# A nanobody against a Saccharopolyspora subtilisin inhibitor domain

A flat, largely polar surface offers a binder little hydrophobic area to bury, and every hydrogen bond made there competes with water. That was the problem posed by this site on the subtilisin inhibitor domain-containing protein of Saccharopolyspora, where strands bearing threonine, serine and histidine lay beside a highly charged loop.

Target sequence: MAALLLTPAMANATATTSHLTLTIASKNRAEEPRTVQLRCEPTGGTHPKAAEACKTLLAAGGNFDQIGQSQTGAQCTMVLRPVIASAHGTWQGKPVHFDKEFGNSCQATSNLGTVFDF

Starting nanobody (VHH): QVQLQESGGGLVQAGGSLRLSCAASGSIDYIIRMGWYRQAPGKQRELVAAISYHGSTNYANSVKGRFTISRDNAANTVYLQMNSLKPEDTAVYYCNVLFLDRDGEARNYWGQGTQVTVSS

The two are predicted to dock like this:
């Protein structure tokens, strides 16, 4: 009796996904970029703080320009080591194409929260 | 698979000009940054100029005012216009492309290098 093993959930497995490749890379130095995969609803990927990152993005409706500035306990240094924070992929089935420059990685995290804290 | 095609190097007298180009092709979804780096014999590789996708530039202090980086996003090509060349500019010049491939992986990819020699 194989009929009890029907997997109706497979019909819905590919319906809508949120899957982003997030990158922090040096603007000037040719060093290896830091890259993570973030999945939301359900939470997953390689992002070390995936659950909090997903919460932040859900609150912003997947719009990186609407992410509020994170309040940290310390101010960023004035060291100029420019980085490019990038996000590419899909959010709830819609394409995402975001990148923005910051004076250093601390400033990227301060502005974009845990989404770019990796 | 990604390929970088570099051109424009050679021998030039001090005060002269050269233009380098580097065209990227292959499995590229998005180019985050392109740049030129150089390495003289016995020296470490150093930045010459970098340009982001949106056109923001940075230059080494030693080339500021003499070199201009530019890019053609439709052709995935970066250029380095080198004016007022000095013997100190003699080096192998490497193109580097930081890109997102079509599998979603971010990578730095290096050209093979082109020799620039500036005689006095």
């Amino acid at each position: 009796m194989a009929a009890l093993l029907l997997t109706p959930a497979m019909a819905n497995a590919t319906a809508t996904t949120s899957h982003l490749t997030l990158t922090i890379a040096s603007k000037n130095r040719a060093e290896e970029p830091r890259t993570v995969q973030l999945r939301c609803e359900p939470t997953g990927g390689t992002h070390p703080k995936a659950a909090e990152a997903c919460k932040t993005l859900l609150a912003a409706g997947g719009n990186f320009d609407q992410i509020g500035q994170s309040q940290t306990g310390a101010q960023c240094t004035m060291v100029l080591r420019p980085v490019i924070a990038s996000a590419h992929g899909t959010w709830q089935g819609k394409p995402v194409h975001f990148d923005k420059e910051f004076g250093n990685s601390c400033q990227a995290t301060s502005n974009l929260g845990t989404v770019f804290d990796f | 698979q990604v390929q970088l095609q570099e051109s424009g190097g050679g021998l030039v007298q001090a005060g002269g000009s050269l233009r380098l180009s580097c065209a990227a092709s292959g499995s590229i979804d998005y180019i985050i940054r392109m740049g030129w780096y150089r390495q003289a014999p016995g020296k470490q590789r150093e930045l010459v100029a970098a340009i982001s996708y949106h056109g923001s530039t940075n230059y080494a202090n030693s080339v500021k005012g003499r070199f201009t980086i530019s890019r053609d996003n439709a052709a995935n090509t970066v250029y380095l216009q080198m004016n007022s060349l000095k013997p100190e500019d003699t080096a192998v010049y490497y193109c580097n492309v930081l890109f997102l491939d079509r599998d979603g992986e971010a990578r730095n990819y290096w050209g093979q290098g082109t020799q620039v020699t500036v005689s006095s």

Residues are numbered sequentially along each chain, not by an antibody scheme. All structures, gains and losses described here are computational estimates, not measurements. Each candidate was made from, and compared with, the best design so far, called the incumbent.

## The target loop and the neighboring strands

In the starting model, the binder's R33, Y37 and N108 hydrogen-bonded to the target backbone between S26 and E31, along the charged loop. On the strands, binder Y30 and L100 lay against target H88, and binder I32 against target I84.

The first candidate, R33N in CDR1, was predicted to bind far more weakly. The arginine had donated hydrogen bonds to the backbone of target S26 and R29 while lying along target K27. Asparagine is probably too short to span those partners, although the model could not place this candidate reliably.

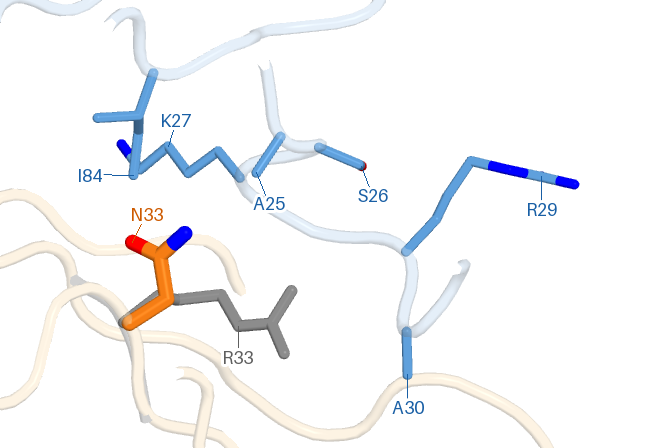
R33N, laid onto the earlier pose near target S26, K27 and R29, with the old side chain in gray, the new one in orange and target residues in blue. Throughout, dashed lines are the polar contacts of just the one model drawn; the description keeps to bonds found in a majority of the models.

With N108R in CDR3, computed binding went down. The asparagine had formed a hydrogen bond to the backbone of target E31. The much longer arginine may not have fitted the interface as it then stood, but no dependable pose emerged to confirm this.

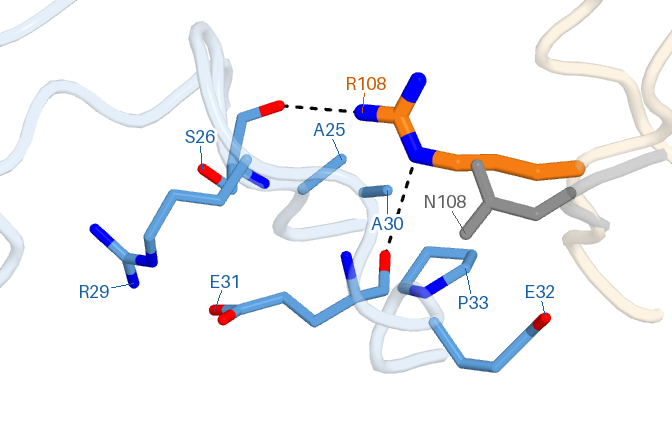
N108R beside target S26, A30, E31 and E32.

H54N in CDR2 was predicted to destabilize the complex. The histidine ring had rested on target D99, which the smaller asparagine only grazed. Binder Y30, I32 and R33 also lost their packing against target D99, I84 and K27, respectively, suggesting that the ring helped to seat CDR1 as well.

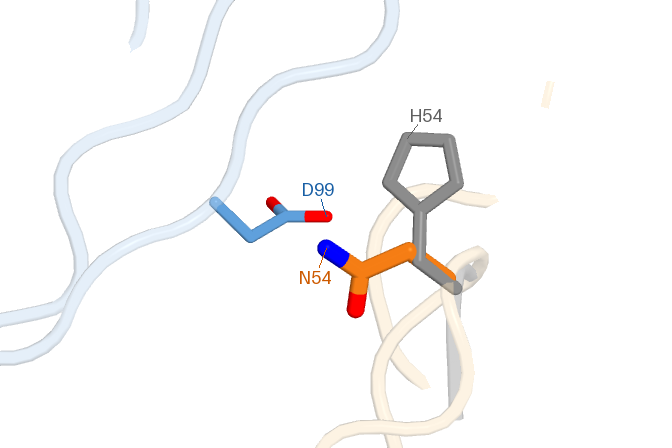
H54N near target D99, with the old binder laid onto the new pose.

R33L was expected to give a weaker binder. Leucine could in principle mimic the arginine's nonpolar contact with target K27, but its side chain cannot hydrogen-bond to the loop backbone. That explanation remained an inference, because the candidate's placement was uncertain.

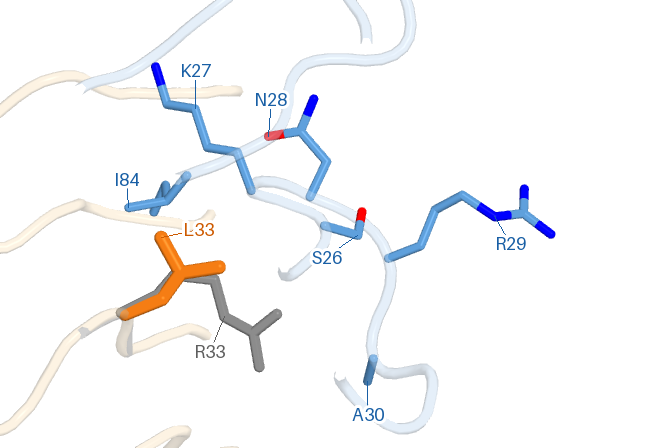
R33L, laid onto the earlier pose near target S26, K27 and R29.

I32M in CDR1 made the nanobody much less likely to bind, by the model. The isoleucine had met target I84, one of the site's few hydrophobic side chains, and the methionine candidate found no convincing pose. Since both residues are nonpolar, the compact, branched shape of isoleucine may have been what mattered. The starting design remained the incumbent.

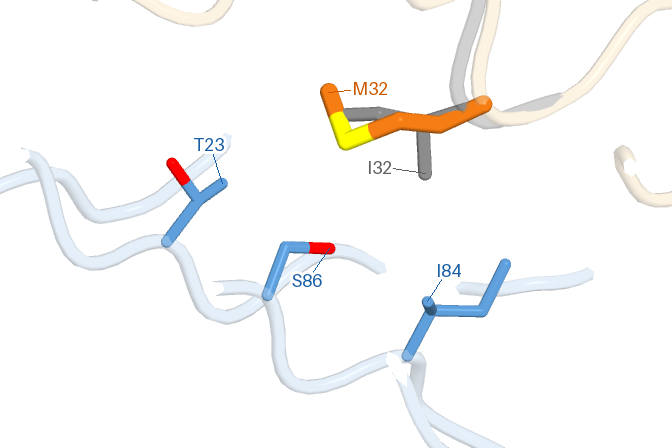
I32M, laid onto the earlier pose near target T23, I84 and S86.

## The margins of the interface

F99L in CDR3 was predicted to stabilize the complex, and this candidate became the incumbent. Neither phenylalanine nor leucine made a lasting contact with the target. Elsewhere, binder L47 came away from target N28 and binder A106 from target P33, so the contacts did not explain the gain.

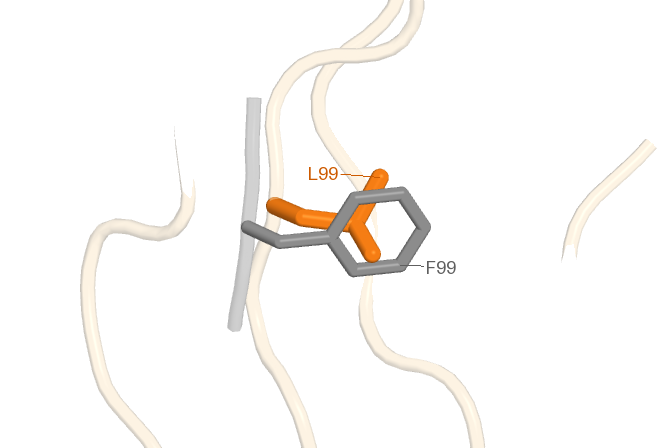
F99L, with no target residue close enough to be drawn.

Computed binding went up with D29F in CDR1, which was also carried forward. In the incumbent, the aspartate had hydrogen-bonded to target H88. Phenylalanine packed against that histidine instead, and binder L47 regained its contact with target N28. An aromatic ring can cover a histidine without the cost of stripping water from a carboxylate, which may have favored the exchange.

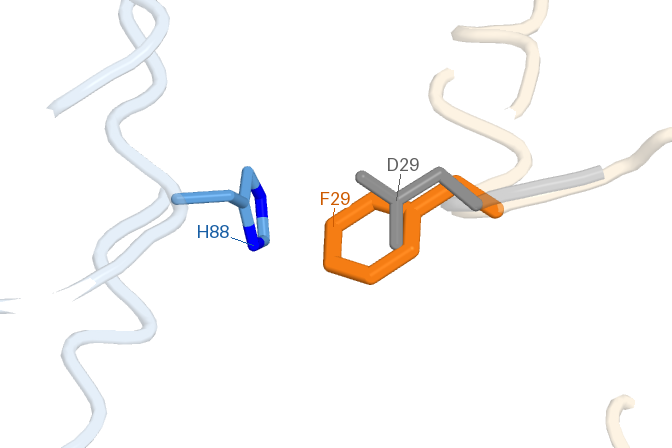
D29F beside target H88.

The S56N candidate, mutated in CDR2, was expected to be a much weaker binder. The serine had hydrogen-bonded to both target K27 and E101, whereas asparagine kept only a glancing contact with the glutamate. Binder R33 and Y37 each lost a bond to the loop backbone, and binder H54 left target D99. New packing of binder R33 on target I84 and binder N58 on target K27 did not compensate. The position seemed to suit a small hydroxyl better than a bulkier amide.

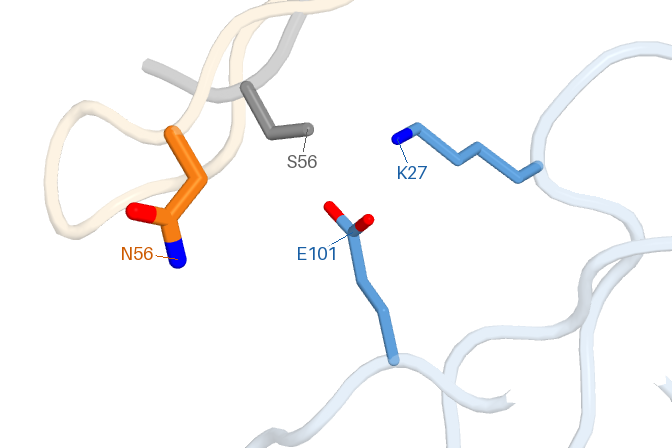
S56N near target K27 and E101.

## CDR3, CDR1 and the target backbone

N108R was tried again, now alongside the two retained mutations, and computed binding fell steeply. In this incumbent the asparagine had touched target A30 and bonded to the backbone of target A30 and E31. The arginine candidate again could not be placed with confidence, so it was unclear whether anything replaced those contacts.

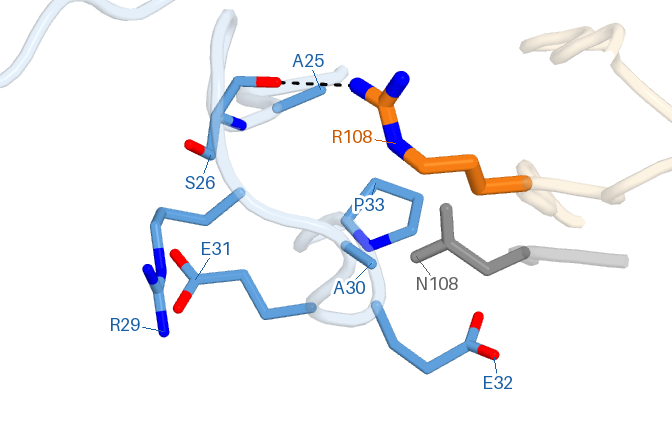
N108R near target R29, A30, E31 and E32.

Y30V+L100A+N108R was predicted to bind more tightly and became the incumbent. Binder V30 kept the tyrosine's contact with target H88 but gave up its hydrogen bond to target D99. Binder A100 scarcely reached target T21, where leucine had packed. The nanobody shifted, and its R108 bonded to the backbone of target S26 and E31, lay against target A30 and E32, and reached that glutamate through a main-chain hydrogen bond too.

In the new pose, binder R33 traded its bonds to target S26 and R29 for one to the backbone of target K27. Binder Y53 engaged target H88 and H97, while binder I32 left target I84. Because N108R alone had been unfavorable twice, the smaller side chains may have allowed a pose that accommodated arginine. No single mutation could be credited with the gain.

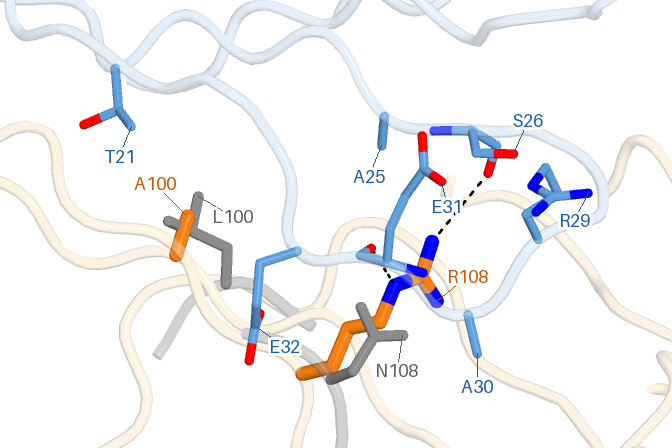
N108R and L100A, with target T21, S26, A30, E31 and E32.

R108G was predicted to destabilize the new complex severely. Glycine removed the side chain that had bridged the backbone of target S26 and E31, and no trustworthy pose remained. The shifted interface appeared to depend on the arginine, although added flexibility in CDR3 could also have contributed.

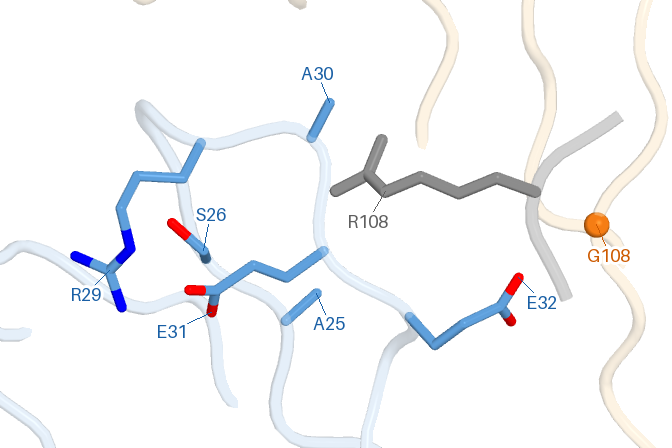
R108G beside target S26, E31 and E32.

Repeating R33N on this incumbent gave a candidate far less likely to bind, by the model. The arginine had been bonding to the backbone of target K27 and packing against target K27 and I84, whereas the asparagine's contacts could not be established. Both poses thus seemed to call for length and hydrogen-bond donors together, a combination that neither asparagine nor leucine offered.

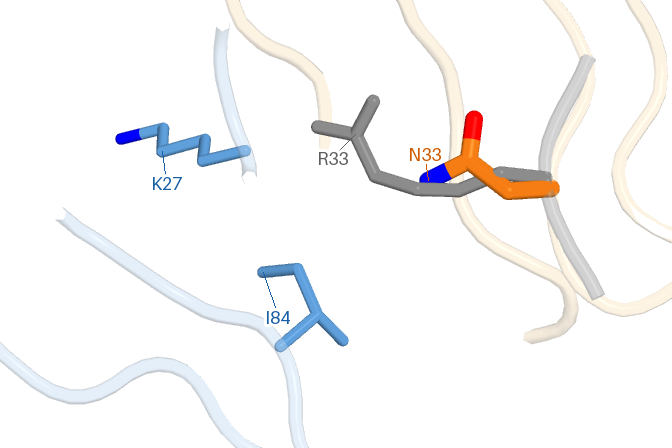
R33N, laid onto the earlier pose near target K27 and I84.

R102N in CDR3 was expected to make a stronger binder, and it was kept. The arginine's main chain had bonded to target H19 and Q37, while asparagine had no persistent partner. A main-chain bond to target T21 passed from binder D101 to G104, and binder E105 picked up target Q37. In CDR1, F29 reached target G89 and I32 lost target T23. The benefit probably came from this rearrangement, since the new side chain itself held nothing on the target.

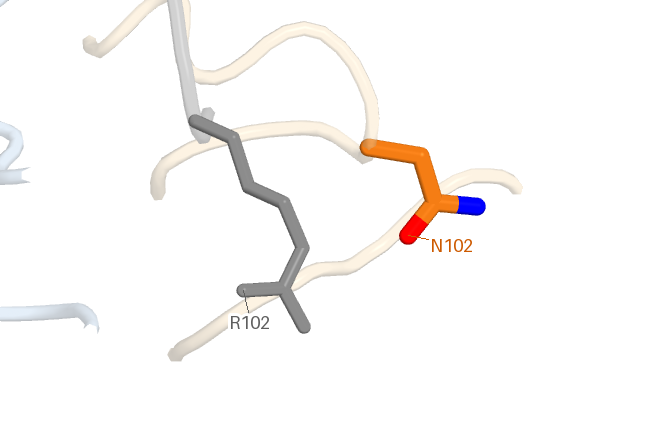
R102N, with the old binder laid onto the new pose and no target residue close enough to be drawn.

## CDR2 and the target histidines

S52L sent computed binding sharply down. The serine had only brushed target D99. Leucine met target T72, outside the site, in a displaced pose where binder F29 lost target G89 and binder Y37 lost target N28 and A30. Despite making little contact, this position apparently needed to stay small.

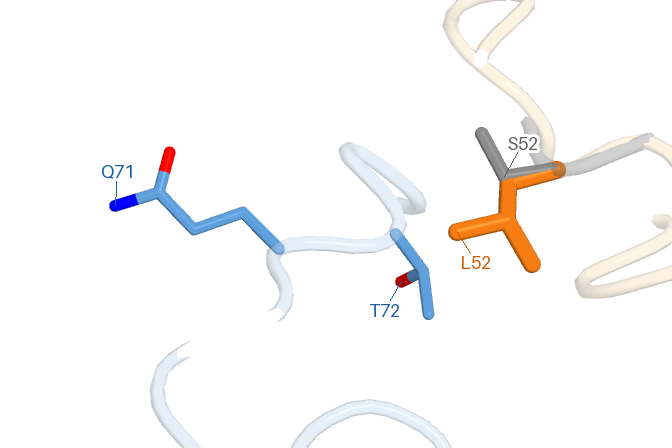
S52L near target Q71 and T72, with the old binder laid onto the new pose.

The Y53M candidate was predicted to bind much more weakly. Methionine still lay against target H88 and H97, but the tyrosine's hydrogen bond to H97 was gone. Binder H54 also lost its packing and backbone bond at target H97, and binder R33 no longer packed against target K27. A rigid ring with a hydroxyl seemed to suit the histidine pair better than a flexible nonpolar chain.

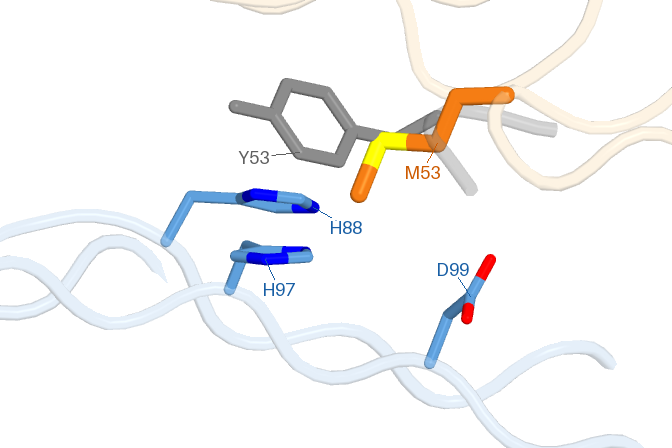
Y53M among target H88, H97 and D99.

V30Y+H54N+R108N was predicted to destabilize the complex greatly. Binder Y30 added target T21 to the valine's contact with target H88. Binder N54 gave up the histidine's hold on target H97 and only skimmed target D99 and E101. Binder N108 bonded to the backbone of target A30 and E31, without the arginine's links to target S26 and E32. Binder I32 and R33 returned to target I84 and S26, suggesting a partial slide toward the starting arrangement. The loss could not be assigned to one mutation, although H54N alone had been unfavorable earlier.

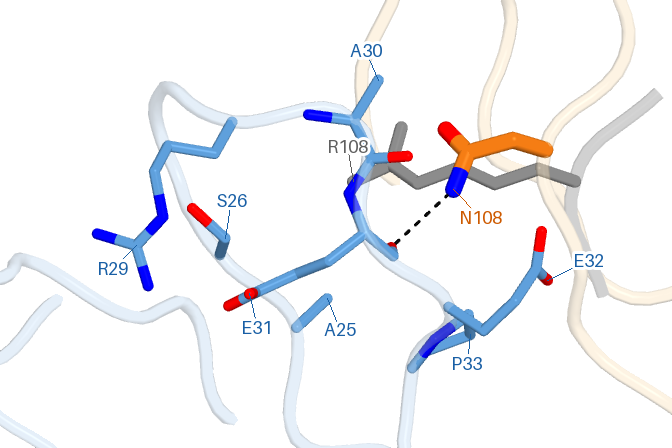
R108N beside target S26, A30, E31 and E32.

## The whole interface

The best design carried D29F+Y30V+F99L+L100A+R102N+N108R. It was predicted to bind far more tightly than the starting nanobody, with a confidently modelled interface.

Final sequence: QVQLQESGGGLVQAGGSLRLSCAASGSIFVIIRMGWYRQAPGKQRELVAAISYHGSTNYANSVKGRFTISRDNAANTVYLQMNSLKPEDTAVYYCNVLLADNDGEARRYWGQGTQVTVSS

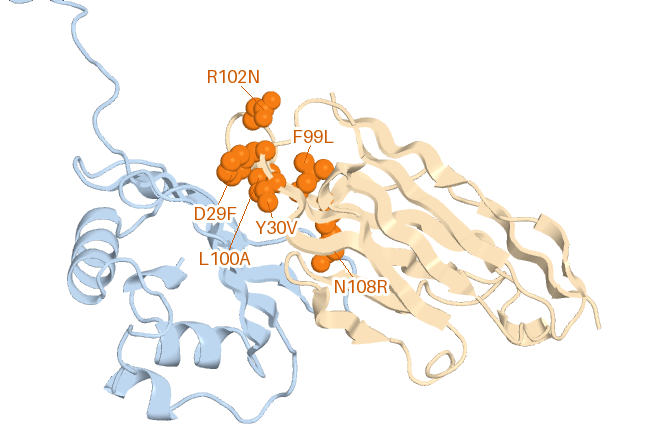
The final complex, with the target in pale blue, the binder in pale orange and the side chains that differ from the start as orange spheres.

Along the target loop, the predictions favored long hydrogen-bond donors that could reach the backbone: binder R33 and R108, supported by Y37. Binder L47, N58 and W110 also lined that loop, and R107 formed a salt bridge with target E32. Arginine at binder position 108 was favored only when introduced with the smaller V30 and A100.

On the strands, the predictions favored aromatic and branched nonpolar side chains over target H88, supplied by binder F29, V30 and I32. At target H97 they favored rings able to hydrogen-bond, namely binder Y53 and H54. Binder L99 and N102 seemed to help indirectly.

The mutations to avoid, by the model, were those that shortened binder R33 or an established R108, enlarged S52 or S56, removed the ring of H54, or put flexible methionine in place of I32 or Y53.